# Fitting a minibinder to a CBS domain protein

The binder covers a patch made mostly of one helix and the loop leading into it, with a little strand nearby. Hydrophobic side chains sit here among charged and polar ones. The patch belongs to a CBS domain-containing protein from Bacillales, and the sequence shown may be just one domain of it.

Target: MKIKDIMSRDIVTCTPTDLISEIAQSMRALDIGCMPVVEGSSVIGMITDRDIVTRSVAKNGKRLVKDVMSDEVISVGPESTSQEAAEIMAQHRIRRLPVIKNEQLVGFVALADLSVPSETAHEASQALHEISEPRHL

The starting design is a 78-residue minibinder that meets the patch with its first and third helices.

Starting design: SRELREQAVALIKKMIRQSGPPSAAQLREYDRLEAELAAVDEPEARQRLREVRAAFRLMRQLEARRAAEREAERRRHN

Computed backbone of the complex, before any changes:
């Protein structure tokens, strides 16, 4: 099964100059925990609700997305398989991946999206196990 | 005000999921819900209004990106 067939195309994103307080409010309203950070069509980082909690502790909520985001973008292509995506998630201990084609964001896939077929369920189960190990981040 | 927030968020999610741009009717409905929520004199309503406005702003950013993609596709056909 290819990622292009299961990915979400309706990706809510933010920019590096957005206020973290506003992003946190959007995450709460839309019930999302992770957003790609974009400049134009290019993905330049990722931000999670955990990043906000752990990295923006101090200030009065006026910090910017670029101050908190991870600028290492781990991604897959739309022609990648569910198995390849699950392996990447396990390797990097993450549950969500942007889908990038020609340096442009074209989709978004979460670990839960990989659990539909029997073989995909095995890879997703393995990825969940590795995600549960103690984290260094 | 909880019902107003839930209606506004549901509308925003629909605009996010749909394949075309928000309709004028959808945008007018959002404006009405936002105005009604803004008129509620309760501390919780102010927080809910902030959430709704933040989510709407992200939806507008997504719509702007989609519009740019549609414009680029039209140029390839010309």
């Amino acid at each position: 099964m290819k990622i292009k067939d299961i990915m979400s195309r309706d990706i809510v994103t933010c920019t590096p100059t957005d206020l973290i307080s506003e992003i946190a409010q959007s995450m709460r309203a839309l019930d999302i925990g992770c957003m790609p950070v974009v400049e134009g069509s290019s993905v330049i980082g990722m931000i999670t609700d955990r990043d906000i909690v752990t990295r923006s502790v101090a200030k009065n909520g006026k910090r910017l997305v670029k101050d908190v985001m991870s600028d290492e973008v781990i991604s897959v292509g739309p022609e990648s398989t569910s198995q390849e995506a699950a392996e990447i998630m396990a390797q990097h201990r993450i549950r969500r991946l942007p889908v990038i084609k020609n340096e442009q964001l074209v989709g978004f896939v979460a670990l839960a999206d990989l659990s539909v077929p029997s073989e995909t369920a095995h890879e997703a189960s393995q990825a969940l196990h590795e995600i549960s190990e103690p984290r260094h981040l | 005000s909880r019902e107003l927030r839930e209606q506004a968020v549901a509308l925003i999610k629909k605009m996010i999921r749909q394949s075309g741009p928000p309709s004028a009717a959808q945008l007018r409905e959002y404006d009405r819900l936002e105005a009604e929520l803004a008129a509620v004199d309760e501390p919780e309503a102010r927080q809910r209004l902030r959430e709704v406005r933040a989510a709407f702003r992200l939806m507008r950013q997504l719509e702007a990106r989609r519009a740019a993609e549609r414009e680029a596709e039209r140029r390839r056909h010309n």

Every structure and every effect on binding here is computed, not measured. Each trial makes replacements in the parent, the best design so far, and is compared with it.

## Trial 1: E51Q + R65K

Q: On helix 3, the binder's E51 lies against target Q25 and forms a salt bridge with target R28, while its R65 hydrogen-bonds to target T13. What does E51Q + R65K do to predicted binding?

A: It impairs it severely, leaving no reliable pose. Glutamine lacks the charge for a salt bridge, and lysine has less reach than arginine. Either could be responsible, and neither is kept.

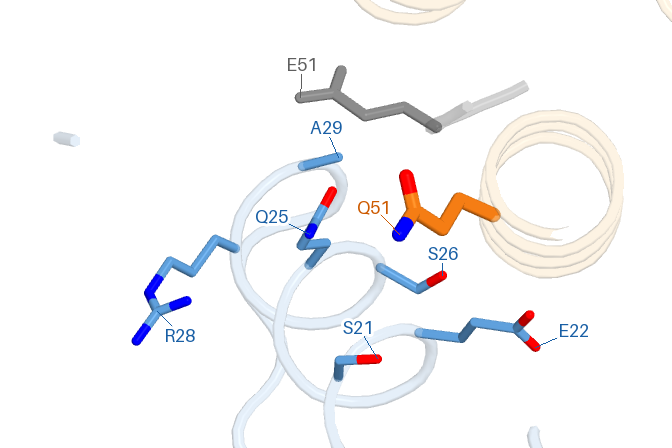
E51Q near target Q25 and R28, with the old side chain gray, the new one orange and target residues blue. Each close-up shows one of several predicted models, with close polar atoms joined by dashes; a bond that most other predictions lack is treated as absent in the text.

## Trial 2: A55L

Q: The binder's A55, on helix 3, rests against target L30. Would A55L be a stronger or weaker candidate in the prediction?

A: Neither; it seems about equivalent, so the parent stays. Leucine reaches target S26, A29 and L30, but the binder shifts. Its Q61 gains hydrogen bonds to target T13, and its R65 meets target I11. Meanwhile its V9 and K13 leave target A29 and L30, and its A54 loses a backbone hydrogen bond to target S26. Gains and losses may cancel.

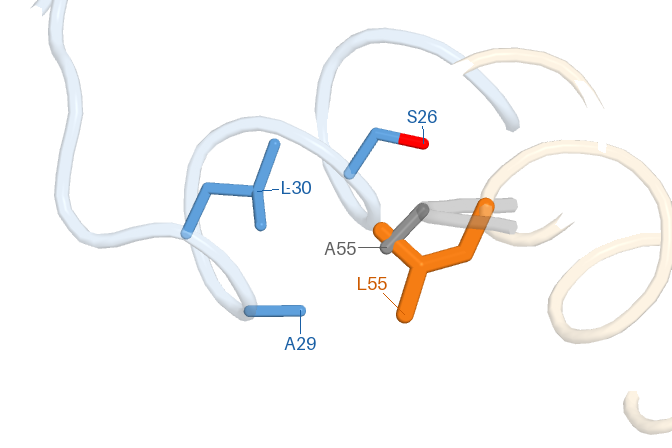
A55L beside target S26, A29 and L30.

## Trial 3: R17E

Q: The binder's R17, on helix 1, only grazes target D10. Does R17E reduce predicted affinity?

A: Yes, sharply, and the binder has no dependable placement. Putting a negative charge near an aspartate probably causes repulsion, even where the original contact is faint.

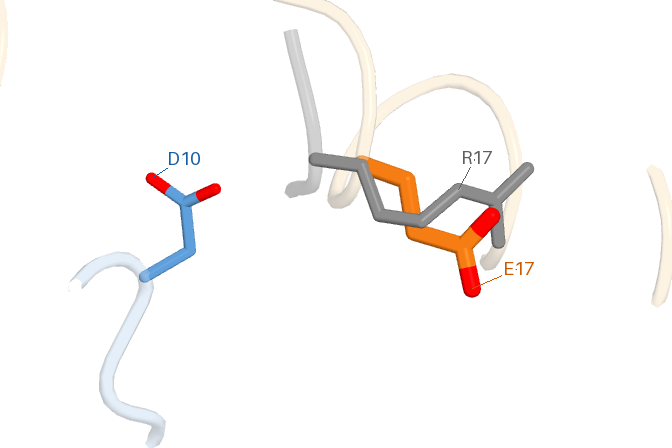
R17E beside target D10.

## Trial 4: A54I

Q: The binder's A54, on helix 3, sits against target Q25 and S26, with a backbone hydrogen bond to S26. How does predicted affinity change with A54I?

A: It falls steeply, with no convincing complex. The two helices come close here, and a bulky, branched isoleucine probably cannot fit.

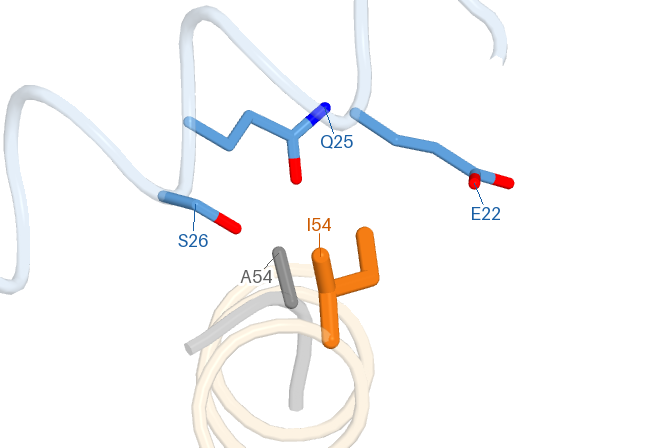
A54I facing target E22, Q25 and S26.

## Trial 5: I12F

Q: The binder's I12, on helix 1, just brushes target L30. If I may ask, does I12F weaken the modelled hold on the target?

A: Yes, the hold is greatly reduced, and no pose is trustworthy. So light a contact explains little, though the ring might crowd the binder's own helices.

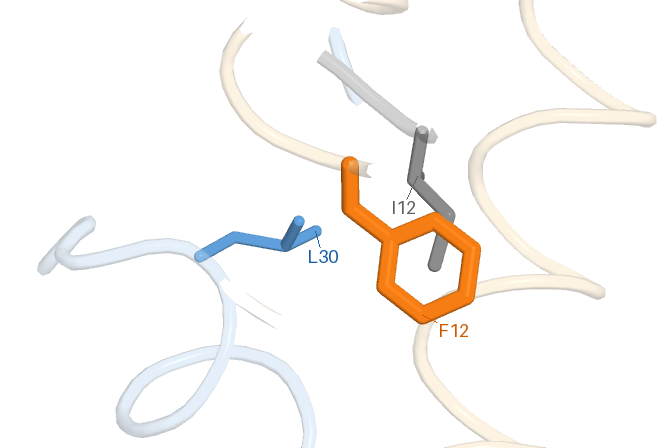
I12F near target L30.

## Trial 6: R57D + R65W

Q: On helix 3, the binder's R57 forms a salt bridge with target E22, and its R65 hydrogen-bonds to target T13. True or false: with R57D + R65W, predicted binding falls below the parent's.

A: True, far below, and the docking becomes uncertain. Aspartate would face a like charge, while rigid tryptophan cannot copy arginine's bonding geometry. Either could account for the loss.

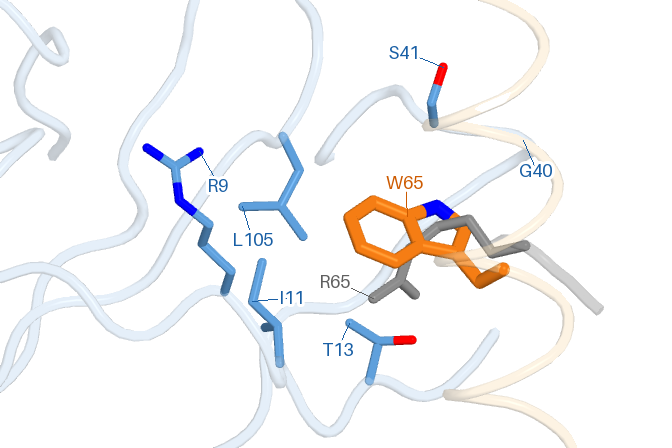
R65W near target I11, T13, G40 and S41.

## Trial 7: R65F + R66K

Q: Next to the binder's R65, the partner of target T13, its R66 forms a salt bridge with target D10. What does R65F + R66K do to modelled binding?

A: It impairs it badly, and no clear arrangement emerges. Lysine keeps the positive charge, whereas the phenylalanine side chain cannot donate a hydrogen bond. That makes R65F the likelier cause, although the pair cannot prove it.

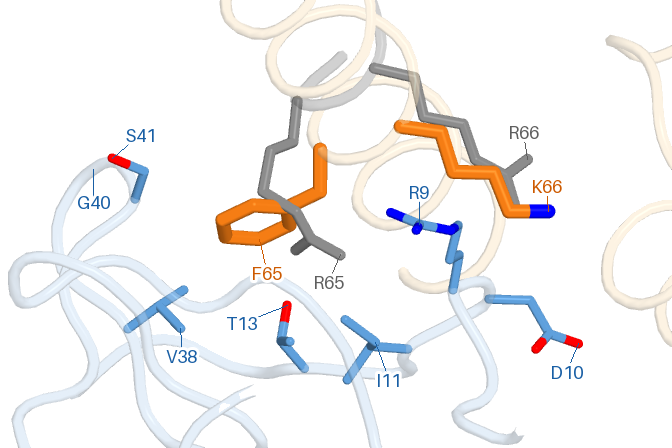
R65F + R66K near target D10, I11 and T13.

## Trial 8: A55S + R57M

Q: The binder's A55 touches target L30, and its R57 pairs with target E22. Would A55S + R57M be a stronger or weaker candidate for binding?

A: Much weaker, the prediction suggests, with no credible pose. Serine brings a polar group to a hydrophobic contact, and methionine gives up the salt bridge. Their effects cannot be separated.

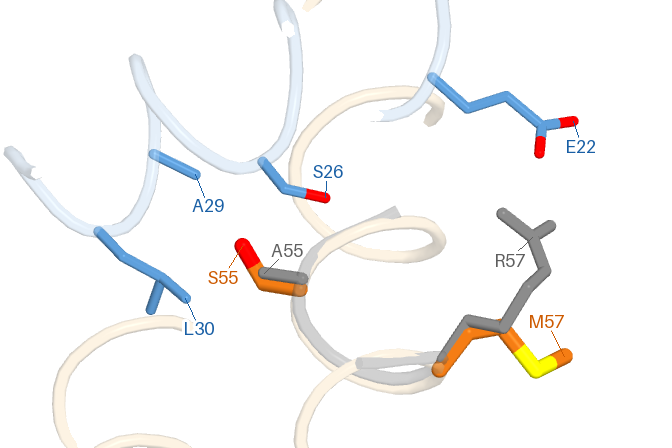
A55S + R57M laid onto the parent's pose, near target E22, S26 and L30.

## Trial 9: R65H

Q: The binder's R65 hydrogen-bonds to target T13. Does R65H alone reduce computed affinity?

A: Yes, by a wide margin, and the complex is left unresolved. Histidine can form hydrogen bonds, but it is shorter and usually uncharged. Arginine's long reach and bonding tip seem to matter, which would also fit the paired trials with lysine, tryptophan and phenylalanine.

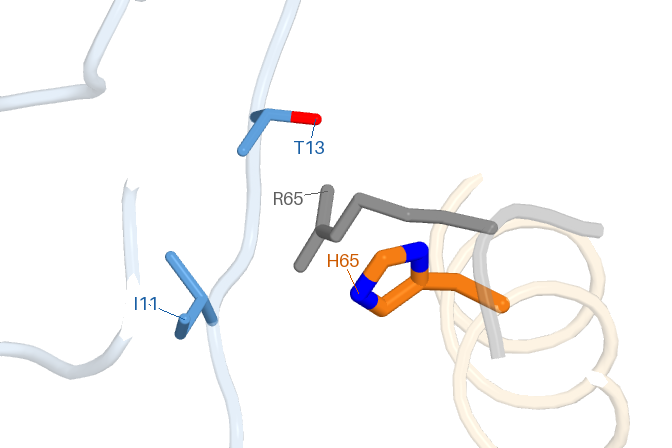
R65H beside target I11 and T13.

## Trial 10: I16V + E51N

Q: The binder's I16, on helix 1, leans on target L30, and its E51 contacts target Q25 and R28. How does predicted affinity respond to I16V + E51N?

A: It drops a long way, and the binder's position is in doubt. Valine trims a hydrophobic contact, while asparagine removes the charge facing R28. Both trials that neutralize E51 fare badly, but each includes a second replacement.

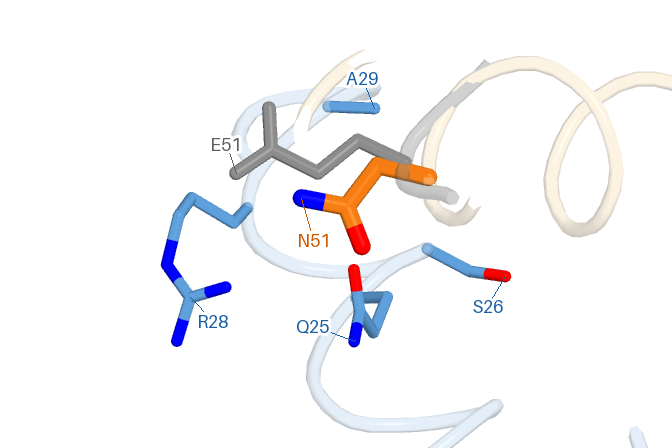
E51N laid onto the parent's pose, near target Q25 and R28.

## Trial 11: R5Y + L62M

Q: The binder's R5, on helix 1, skims target R28 and A29, and its L62, on helix 3, skims target I11. Might I ask whether R5Y + L62M loosens the predicted hold?

A: No, the hold becomes firmer, and this design is the new parent. The binder's Y5 still only grazes the same residues, but its M62 settles against target V12. At target D10, the binder's R17 gains a contact and its R66 loses the salt bridge. Flexible methionine may fit better, and removing a positive charge near target R28 may help too. Neither can take sole credit.

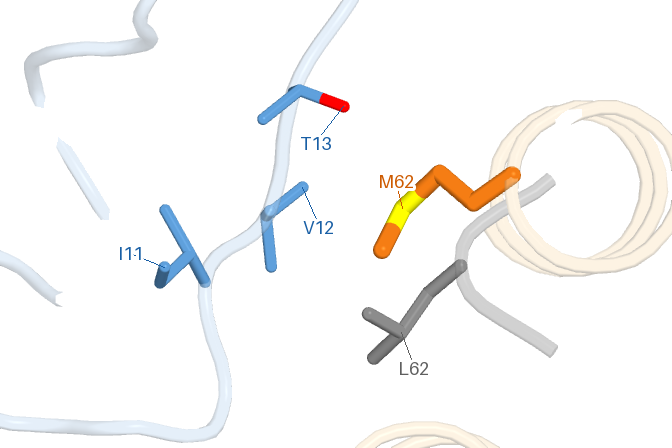
L62M beside target I11, V12 and T13.

## Trial 12: M59F + Q61R

Q: On helix 3, the binder's M59 has no lasting target contact, and its Q61 lightly touches target D18. True or false: with M59F + Q61R, the binder is predicted to bind less well than the parent.

A: False; it is predicted to bind about as well, and the parent stays. The binder's R61 forms a salt bridge with target D18, while its F59 makes no regular contact. Its R17 comes away from target D10, which may offset the new bridge.

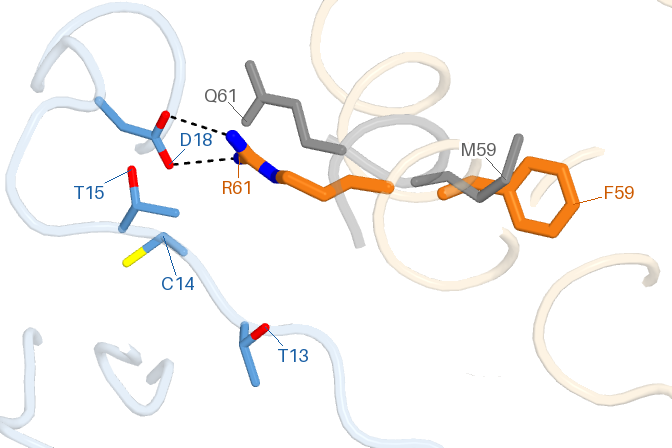
M59F + Q61R, with target T13, T15 and D18.

## Trial 13: R17Q + A54M

Q: The binder's R17 now rests on target D10. Its A54 lies against target E22 and Q25 and keeps the backbone hydrogen bond to target S26. What does R17Q + A54M do to predicted binding?

A: It impairs it heavily, with no reliable docking. Crowding at binder position 54 would fit the isoleucine result, although R17Q may contribute.

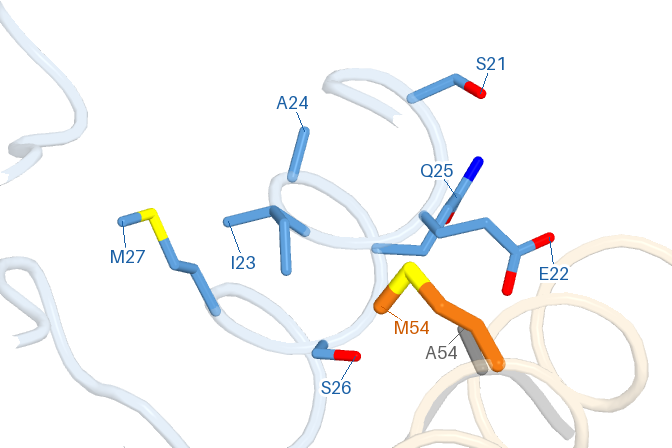
A54M laid onto the parent's pose, facing target E22, Q25 and S26.

## Trial 14: R17M + P22A

Q: The binder's R17 contacts target D10, while its P22 sits in a loop with no consistent target contact. Would R17M + P22A be a stronger or weaker candidate in the prediction?

A: Stronger, it seems, and both replacements join the parent. The binder's M17 still lies against target D10, and its A22 remains off the interface, so the contacts do not explain the gain. A positive charge appears dispensable at binder position 17, at least in this pairing.

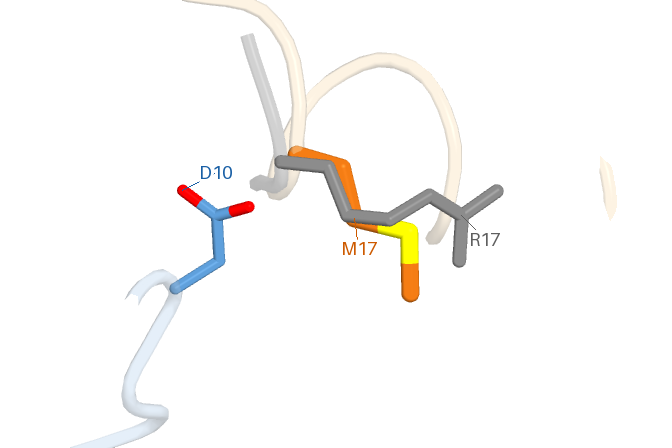
R17M beside target D10.

## Trial 15: E69L

Q: The binder's E69, on helix 3, makes glancing contact with target G40 and S41. Does E69L reduce predicted affinity?

A: Yes, it reduces it, and the parent stays. Leucine only brushes S41. This polar edge probably offers little to bury a hydrophobic side chain against, though such faint contacts leave the cause uncertain.

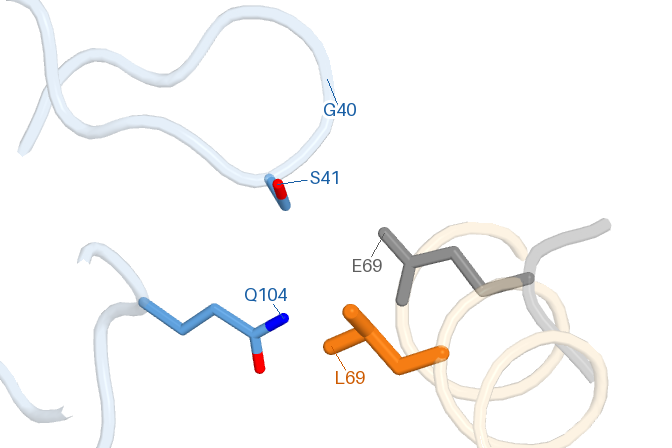
E69L near target G40 and S41.

## Trial 16: A55M

Q: The binder's A55 still sits against target L30. What change in predicted affinity follows from A55M?

A: It plunges, and no pose can be trusted. Size alone is a poor explanation, since leucine is tolerated in the starting design. Leucine comes with a shift, however, which methionine or this parent may not allow.

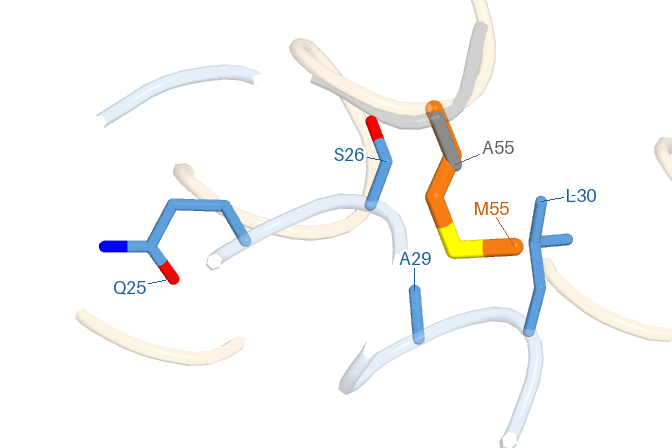
A55M laid onto the parent's pose, near target S26, A29 and L30.

## Trial 17: Q61R

Q: The binder's Q61 is only in light contact with target D18. If you don't mind my asking, does Q61R alone weaken the modelled hold?

A: No, the hold becomes firmer, and the replacement is kept. Arginine forms a salt bridge with D18, the likely source of the gain. The same bridge brings no net benefit in trial 12, but that trial includes M59F and has a different parent, so either difference could matter.

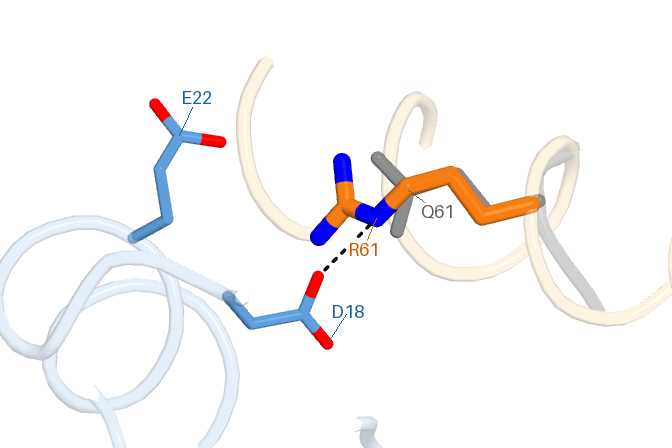
Q61R with target D18 and E22.

## What this target wants from a binder

The best design carries R5Y + R17M + P22A + Q61R + L62M. Its predicted binding is far better than the starting design's, and its interface is modelled with confidence.

Final design: SRELYEQAVALIKKMIMQSGPASAAQLREYDRLEAELAAVDEPEARQRLREVRAAFRLMRRMEARRAAEREAERRRHN

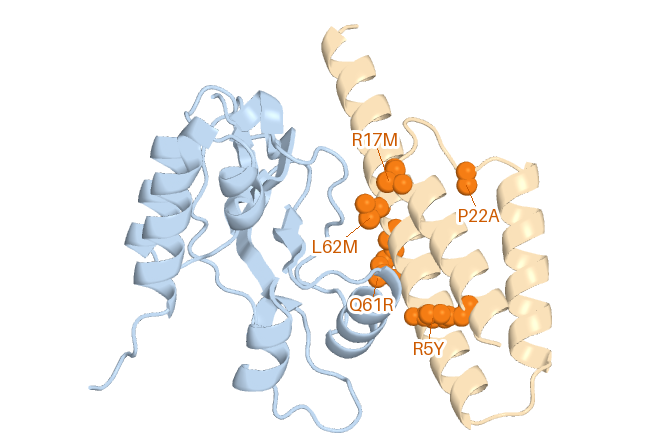
The final complex, with the target pale blue, the binder pale orange and side chains that differ from the start as orange spheres.

The predictions favor a snug center on helix 3. Alanine suits binder position 54, against the target's helix, and position 55, against target L30. Hydrophobic contacts extend outward, with binder L58 on target M35 and binder M62 on target V12. From helix 1, binder V9 meets target A29, while binder K13 and I16 cover target L30.

Around these, the predictions favor long side chains with matching charges or hydrogen bonds. Binder E51 pairs with target R28, binder R57 with target E22, and binder R61 with target D18. Binder Q47 hydrogen-bonds to target Q25, and binder R65 to target T13. The arginines at 61 and 65 have the clearest support, because both positions are tested alone.

The predictions argue against bulk at binder position 54, phenylalanine at 12, methionine at 55, leucine at 69 and a negative charge at 17, where methionine works well beside target D10. They also favor leaving the binder's R65 and, on the weaker evidence of paired replacements, its E51 and R57 as they are.